Target, an archaeal histidine–tRNA ligase (possibly one domain): MSKKFSKEPLRGMKDFYPSDLREYNWVIDTIREVAERYGYEEYKTPQLEHVEIFAAKSSDELVNDQSFIIEKNQGERLILIPELTPSLARMVAKKSQELKKPIRWFSIPTRYRYEIILYQSLLDYRN

Starting minibinder: MKEIKITVDSSDEELLSASARDLVPDVLEAVRLTDDDGSFSKLTFFIHEINDDGDFVEFTIELERVD

Backbone model:
Amino acid sequence: MSKKFSKEPLRGMKDFYPSDLREYNWVIDTIREVAERYGYEEYKTPQLEHVEIFAAKSSDELVNDQSFIIEKNQGERLILIPELTPSLARMVAKKSQELKKPIRWFSIPTRYRYEIILYQSLLDYRN
Amino acid sequence: MKEIKITVDSSDEELLSASARDLVPDVLEAVRLTDDDGSFSKLTFFIHEINDDGDFVEFTIELERVD
Repeated sequence: MSKKFSKEPLRGMKDFYPSDLREYNWVIDTIREVAERYGYEEYKTPQLEHVEIFAAKSSDELVNDQSFIIEKNQGERLILIPELTPSLARMVAKKSQELKKPIRWFSIPTRYRYEIILYQSLLDYRN
Repeated sequence: MKEIKITVDSSDEELLSASARDLVPDVLEAVRLTDDDGSFSKLTFFIHEINDDGDFVEFTIELERVD
């Protein structure tokens, strides 16, 4: 019962109060500036996609067990995206004849990143 | 003074471009110079490259403030 009235945001969501948001935006703007100097361009995906775009490419655990699913109109299922790659692939496929390679894009998603980390290398840096 | 840990994950490290390799430390340094100890606990950004051969590479860069 107490969780029904919790003051905490939903799991996977975060509140940003004004001072927190200002500092966060400074960091984000700094990252954007560096990425753009290296020739990368920012892209953005929608936050909701049809579940089917993920079912073909993503693991069953990620889609079924760890994602927020919204059912609309009988049979239509939407997902709050748990990862960017399926949406990016959709965007690239839609404009495949217009887009020139190499593609060098970046994204700084505001909130729908699960704590799923795929490690190929680890870099530690100390102050 | 709190540390900022950087984690880099790549779908294919052999295809990691020189630009991506050079970008990572510059991002870390810029964030350290900009951020005081409280602006974030964890921040993730993604870099995607599709090279001339059509190979798709995704880099995930995660910055985490360690207490």

The site combined a largely hydrophobic target helix, running through Val27, Ile31 and Tyr38, with an exposed strand at Ile103–Ser107 and a patch around Leu88. The starting binder laid its helix against the target helix and paired its second strand with the target strand. All structures and binding changes here are model predictions, not experimental observations. Mutations always refer to the binder.

## Mutant 1

Lys5→Gln + Phe45→Tyr + Gly54→Ile scored level with the start in the prediction. The binder shifted pose, with Gln5 hydrogen-bonding to target Arg111 and Ile54 reaching target Ala89, while position 45 lost its packing on target Ile31 and Ile108. Gains and losses may have cancelled, and the start remained the working design.

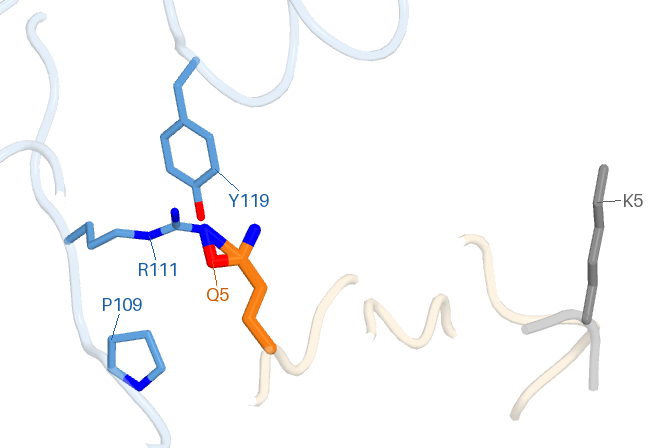
Lys5→Gln near target Pro109 and Arg111, with the old binder overlaid on the new pose (old side chain gray, new orange, target blue). Dashes in these pictures mark polar contacts in a single prediction; the text follows the consensus of the predictions, so the two can differ.

## Mutant 2

Thr34→Ile + Phe45→Gln left predicted affinity about unchanged and was not kept. In the loop, Ile34 traded a hydrogen bond to target Thr30 for packing on target Val27. Gln45 still lay against target Ile31 and Ile108, suggesting that a ring was not essential there.

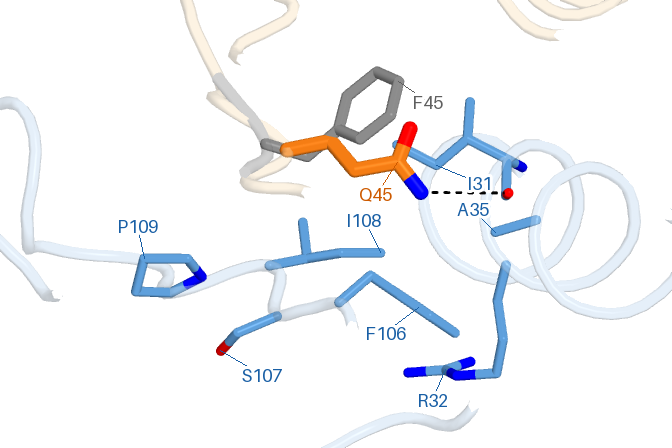
Phe45→Gln beside target Ile31 and Ile108.

## Mutant 3

Met1→Gly + Val8→Phe also tied in the prediction and was set aside. Position 1 had no stable contact either way. Position 8, in the first strand, lost its backbone hydrogen bond to target Ser121, which apparently mattered little.

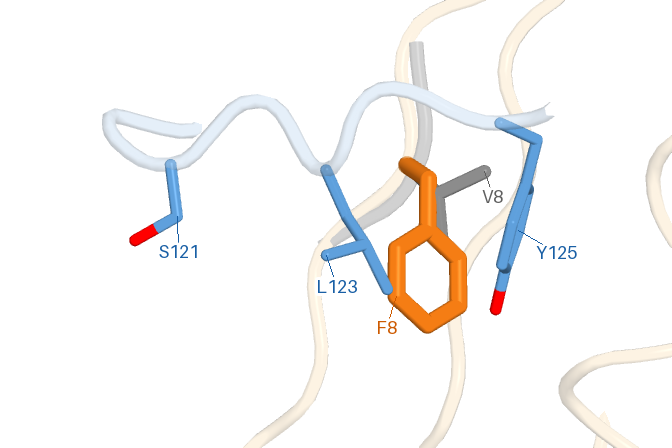
Val8→Phe near target Ser121, Leu123 and Tyr125.

## Mutant 4

Glu13→His + Glu49→Pro + Glu62→Arg came out far behind in the prediction, with no reliable pose. Glu13 had hydrogen-bonded to target Ser121, and Glu49 had bonded to target Tyr40 and Arg104. Proline removes that carboxylate and tends to distort strands, making it a plausible culprit.

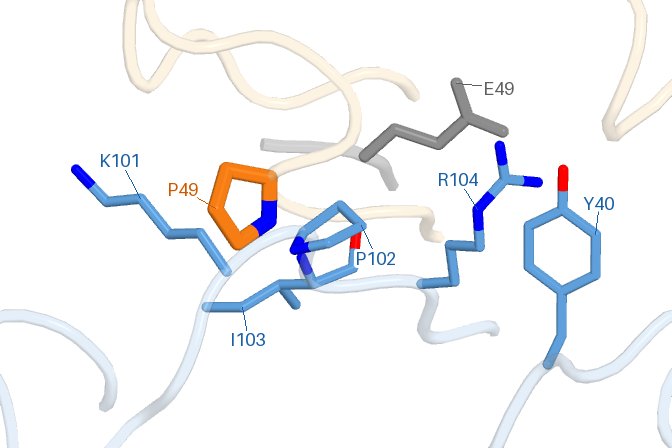
Glu49→Pro overlaid on the earlier pose, near target Tyr40 and Arg104.

## Mutant 5

Predicted affinity fell with Ile4→Phe + Phe40→Lys + Gly54→Pro, and the placement became uncertain. Positions 4 and 54 had only grazed the target, but the loop's Phe40 had covered target Val27, a nonpolar surface that probably suits lysine poorly.

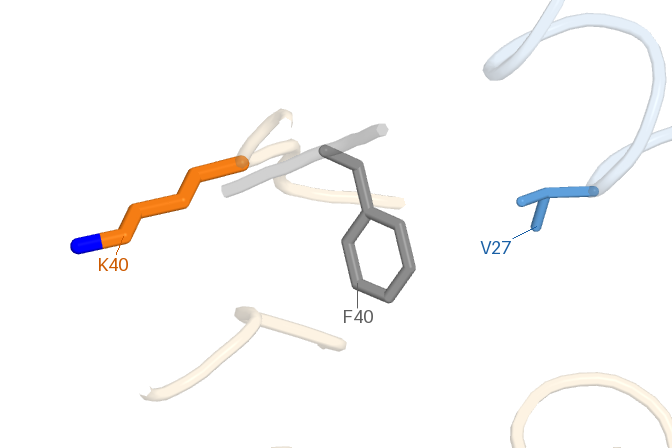
Phe40→Lys beside target Val27.

## Mutant 6

Phe40→His + Phe45→Asn + Asp52→Leu scored below the working design in the model and could not be placed confidently. Two rings that had covered target Val27, Ile31 and Ile108 became more polar together, possibly weakening that hydrophobic seam.

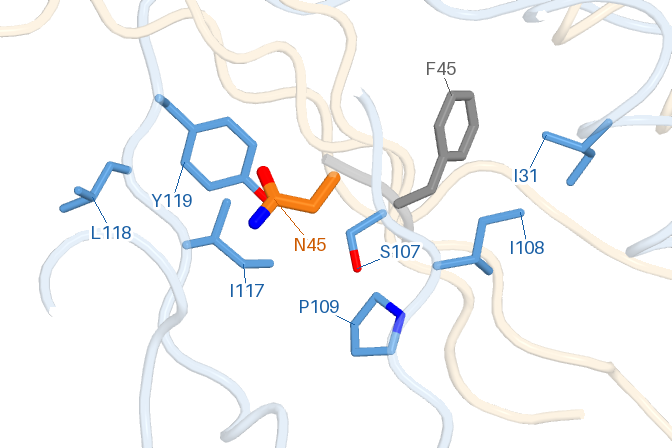
Phe45→Asn overlaid on the earlier pose, near target Ile31 and Ile108.

## Mutant 7

Ser17→Gln + Asp26→Tyr was expected to reduce affinity sharply and gave no dependable pose. Ser17 had been peripheral, whereas the helix residue Asp26 had hydrogen-bonded to target Tyr38. A bulky ring may have been unable to preserve that bond.

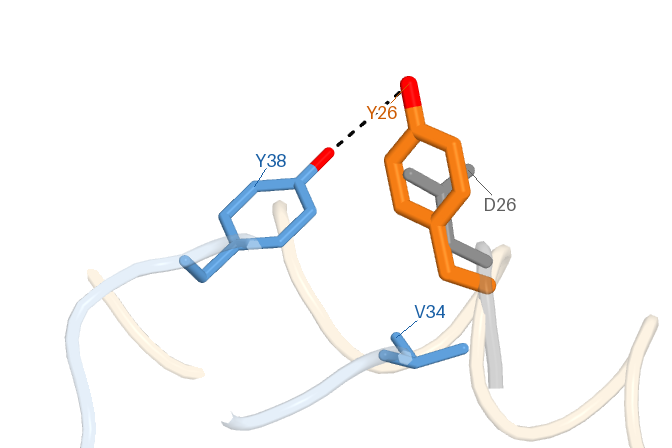
Asp26→Tyr near target Val34 and Tyr38.

## Mutant 8

Ile6→Lys + Ser19→Trp + Ser41→Trp came out behind in the prediction, its pose unresolved. Only Ser19, in the helix, had made substantial contact, packing on target Tyr40 and hydrogen-bonding to target Arg104. A rigid indole might fit badly there.

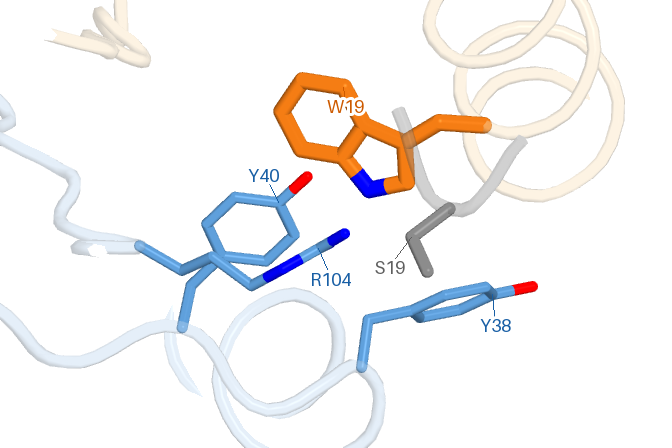
Ser19→Trp overlaid on the earlier pose, near target Tyr38, Tyr40 and Arg104.

## Mutant 9

Ser19→Arg + Asp52→Glu raised predicted affinity and became the working design. Arg19 hydrogen-bonded to the backbone of target Tyr38 and packed along target Tyr38, Tyr40 and Arg104. That wider reach may have outweighed bringing two positive charges together. Glu52 stayed marginal, like the aspartate before it, although the two mutations were never separated.

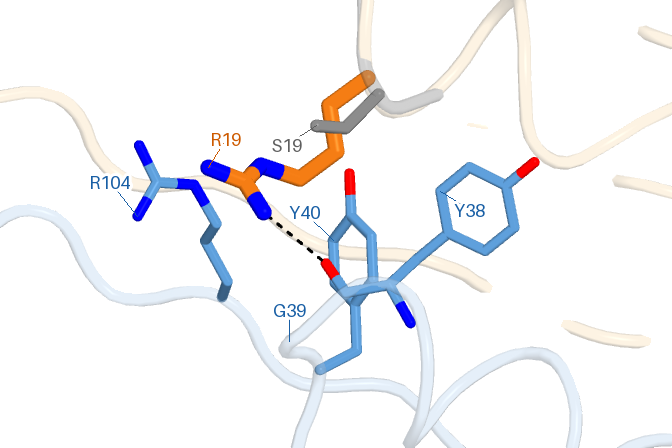
Ser19→Arg among target Tyr38, Gly39, Tyr40 and Arg104.

## Mutant 10

With Val27→Leu + Asp35→Ala + Phe46→His, predicted affinity fell. The binder's Leu27 added contact with target Ile31, and its Ala35 touched little. His46 kept the strand pairing but lost target Arg111. Binder Ser39 and Phe40 also lost packing on target Glu23 and Tyr24, so the loop may have loosened.

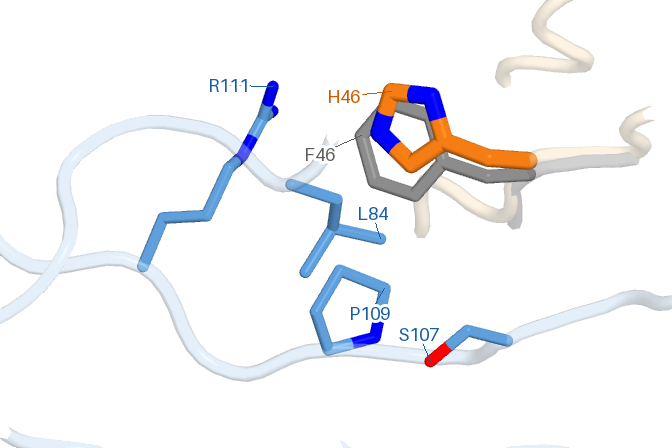
Phe46→His near target Leu84, Pro109 and Arg111.

## Mutant 11

Phe45→Gly + Asn51→Gln + Leu63→Phe scored far below the working design in the prediction. Glycine gave up the packing on target Ile31 and Ile108, and it also tends to destabilize strands. Phe63 reached target Ile31 from the third strand, apparently without compensating, while position 51 stayed peripheral.

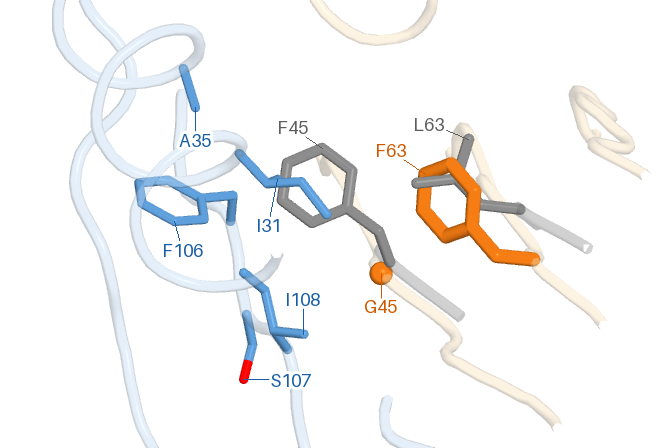
Phe45→Gly and Leu63→Phe around target Ile31 and Ile108.

## Mutant 12

Ala30→Arg + His48→Phe + Glu49→Ser brought a large drop in predicted affinity. Arg30 formed a salt bridge with target Glu33 but sat near the like-charged target Arg37. Phe48 found new hydrophobic contacts, yet positions 48 and 49 lost their hydrogen bonds to target Tyr43 and Tyr40. Extra packing seemingly could not replace those polar anchors.

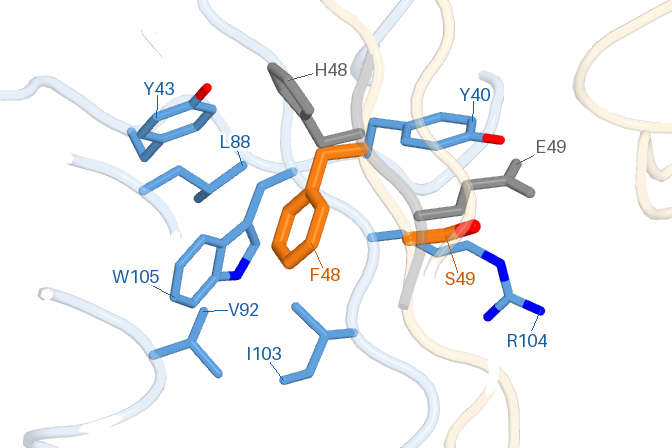
His48→Phe and Glu49→Ser near target Tyr40, Tyr43 and Trp105.

## Mutant 13

Asp26→Ser + Thr34→Glu + Glu52→Ile came out far behind in the prediction, without a trustworthy pose. Serine may have been too short to bond to target Tyr38, and Glu34 put a charge where threonine had packed on target Trp26 and Thr30.

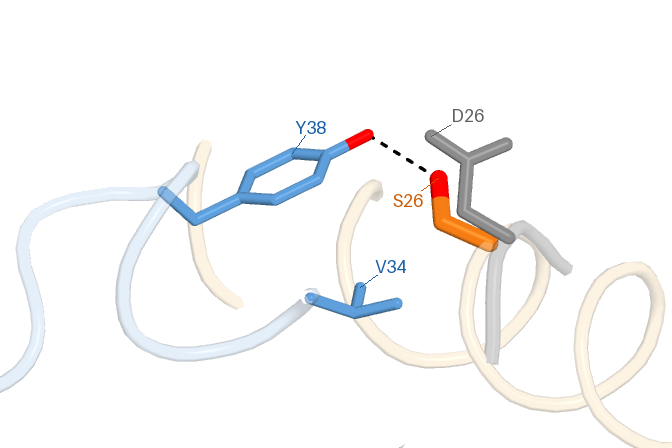
Asp26→Ser near target Val34 and Tyr38.

## Mutant 14

Ala30→Asp + Gly38→Val + Leu43→Val was expected to enhance affinity, and all three mutations were carried forward. Asp30, in the helix, formed a salt bridge with target Arg37. Val38 gave the loop new packing on target Glu23 and Trp26, while Val43 exchanged target Ile31 for target Val27. Charge matching and a snugger loop could both have helped.

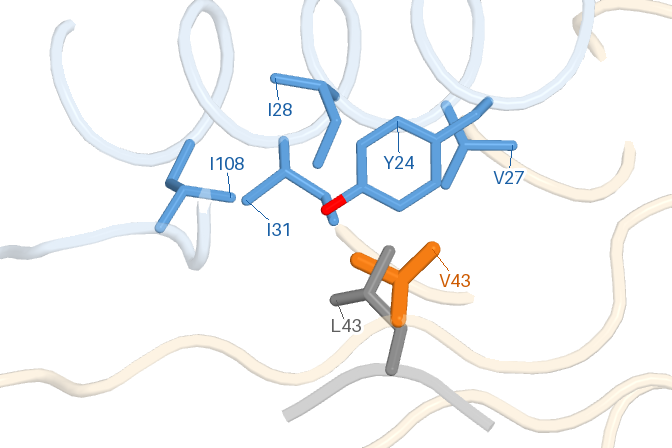
Leu43→Val among target Tyr24, Val27, Ile28 and Ile31.

## Mutant 15

Predicted affinity fell steeply with Arg19→Asn + Lys42→Glu. Asn19 kept the hydrogen bond to target Tyr38's backbone but no longer reached target Tyr40 or Arg104, suggesting that arginine's length mattered. Position 42 hardly touched the target either way, though its charge reversal could have contributed.

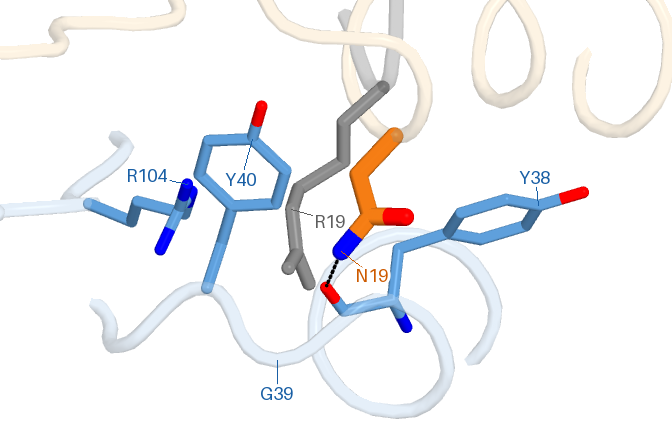
Arg19→Asn near target Tyr38, Tyr40 and Arg104.

## Mutant 16

Glu49→Trp + Ile50→Lys + Glu52→Gln scored far below the working design in the model, with no settled pose. It removed the carboxylate bonded to target Tyr40 and put a charge where Ile50 had packed on target Val92 and Ile103. It also neutralized the acid beside target Lys101. Any of these could have hurt.

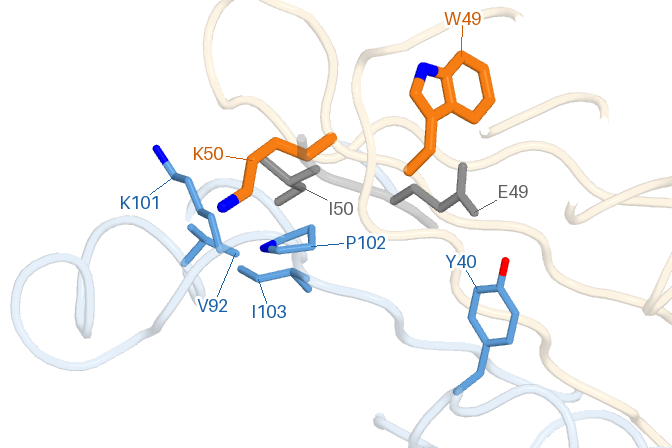
Glu49→Trp and Ile50→Lys overlaid on the earlier pose, near target Tyr40, Val92 and Ile103.

## Mutant 17

Asp30→Asn + Phe45→Leu + Phe56→Tyr was expected to reduce affinity. Leu45 and Tyr56 kept their predecessors' packing partners, and leucine added target Phe106. Neutral Asn30 lost the salt bridge to target Arg37, the most visible cost, although binder Asp26 picked one up.

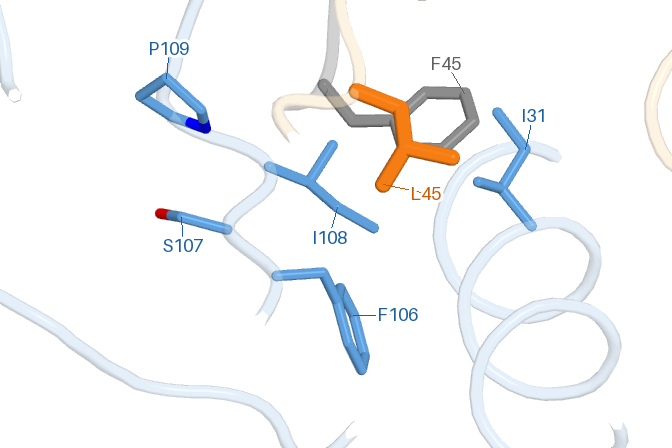
Phe45→Leu near target Ile31, Phe106 and Ile108.

## Mutant 18

Thr34→Gly + Ile47→Leu + Arg65→Phe came out ahead in the prediction and became the working design. The mutated residues' contacts did not explain this: Gly34 lost a hydrogen bond to target Thr30, Leu47 still packed on target Tyr40, and Phe65 only brushed target Val27. Glycine may have let the loop resettle, since binder Ser39 now hydrogen-bonded to target Lys14 and Asp20.

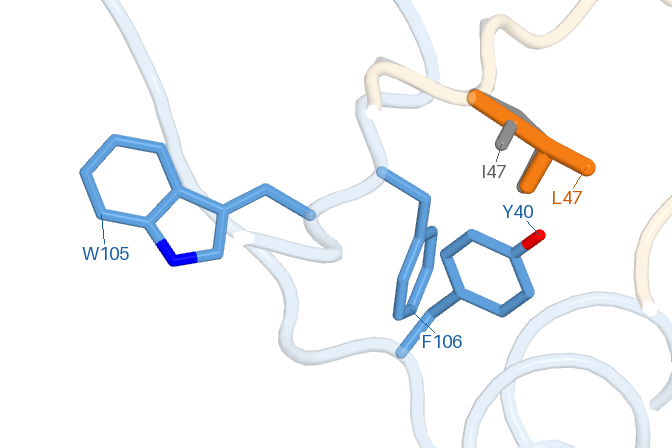
Ile47→Leu near target Tyr40, Trp105 and Phe106.

## Mutant 19

Leu23→Arg + Lys42→Phe + Gly54→Ala lowered predicted affinity greatly and left the pose uncertain. Positions 42 and 54 had little or no target contact. The helix residue Leu23 had nestled among target Ala35, Tyr38 and Tyr40, where burying a charge would probably be costly.

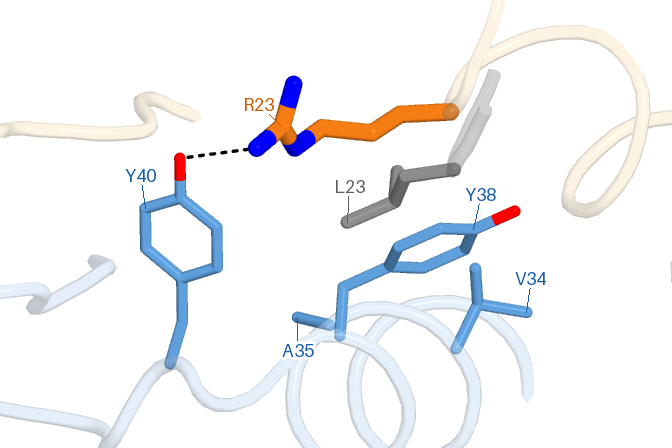
Leu23→Arg among target Val34, Ala35, Tyr38 and Tyr40.

## The final design

The best design was mutant 18, which combined the mutations of mutants 9, 14 and 18. It scored far above the start in the prediction, with a confidently modelled interface.

Final sequence: MKEIKITVDSSDEELLSARARDLVPDVLEDVRLGDDDVSFSKVTFFLHEINEDGDFVEFTIELEFVD

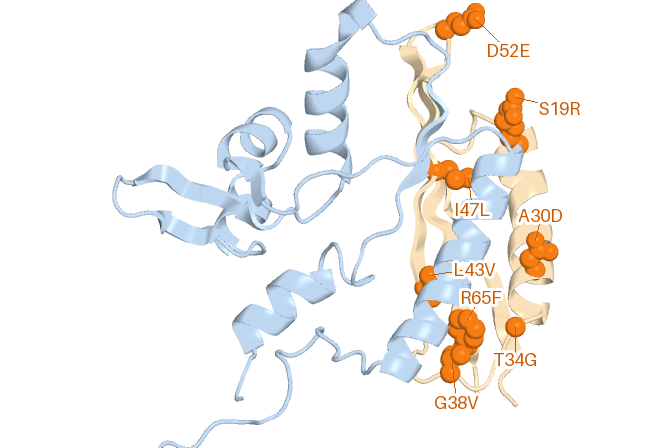
The final complex, with the target pale blue, the binder pale orange and the changed side chains as orange spheres.

The predictions favored a binder that paired its second strand with the target's, through the backbones of binder Phe46, His48 and Ile50, and covered the neighboring hydrophobic surface. Nonpolar side chains at binder positions 23, 40, 43, 47, 50 and 56 supplied much of that cover. Phenylalanine stayed at position 45, although mutants carrying tyrosine or glutamine there held level.

Around this core, the favored polar residues had specific partners. Binder Asp26, His48 and Glu49 hydrogen-bonded to target Tyr38, Tyr43 and Tyr40, respectively. The long binder Arg19 spanned the Tyr38–Tyr40 stretch of the target, and acidic binder Asp30 faced target Arg37.

Because mutations always came in groups, these single-position preferences remain inferences. The predictions argued against positive charges at binder positions 23, 40 and 50, proline or glycine within the paired strand, and giving up the hydrogen bonds to the target's tyrosines for extra bulk.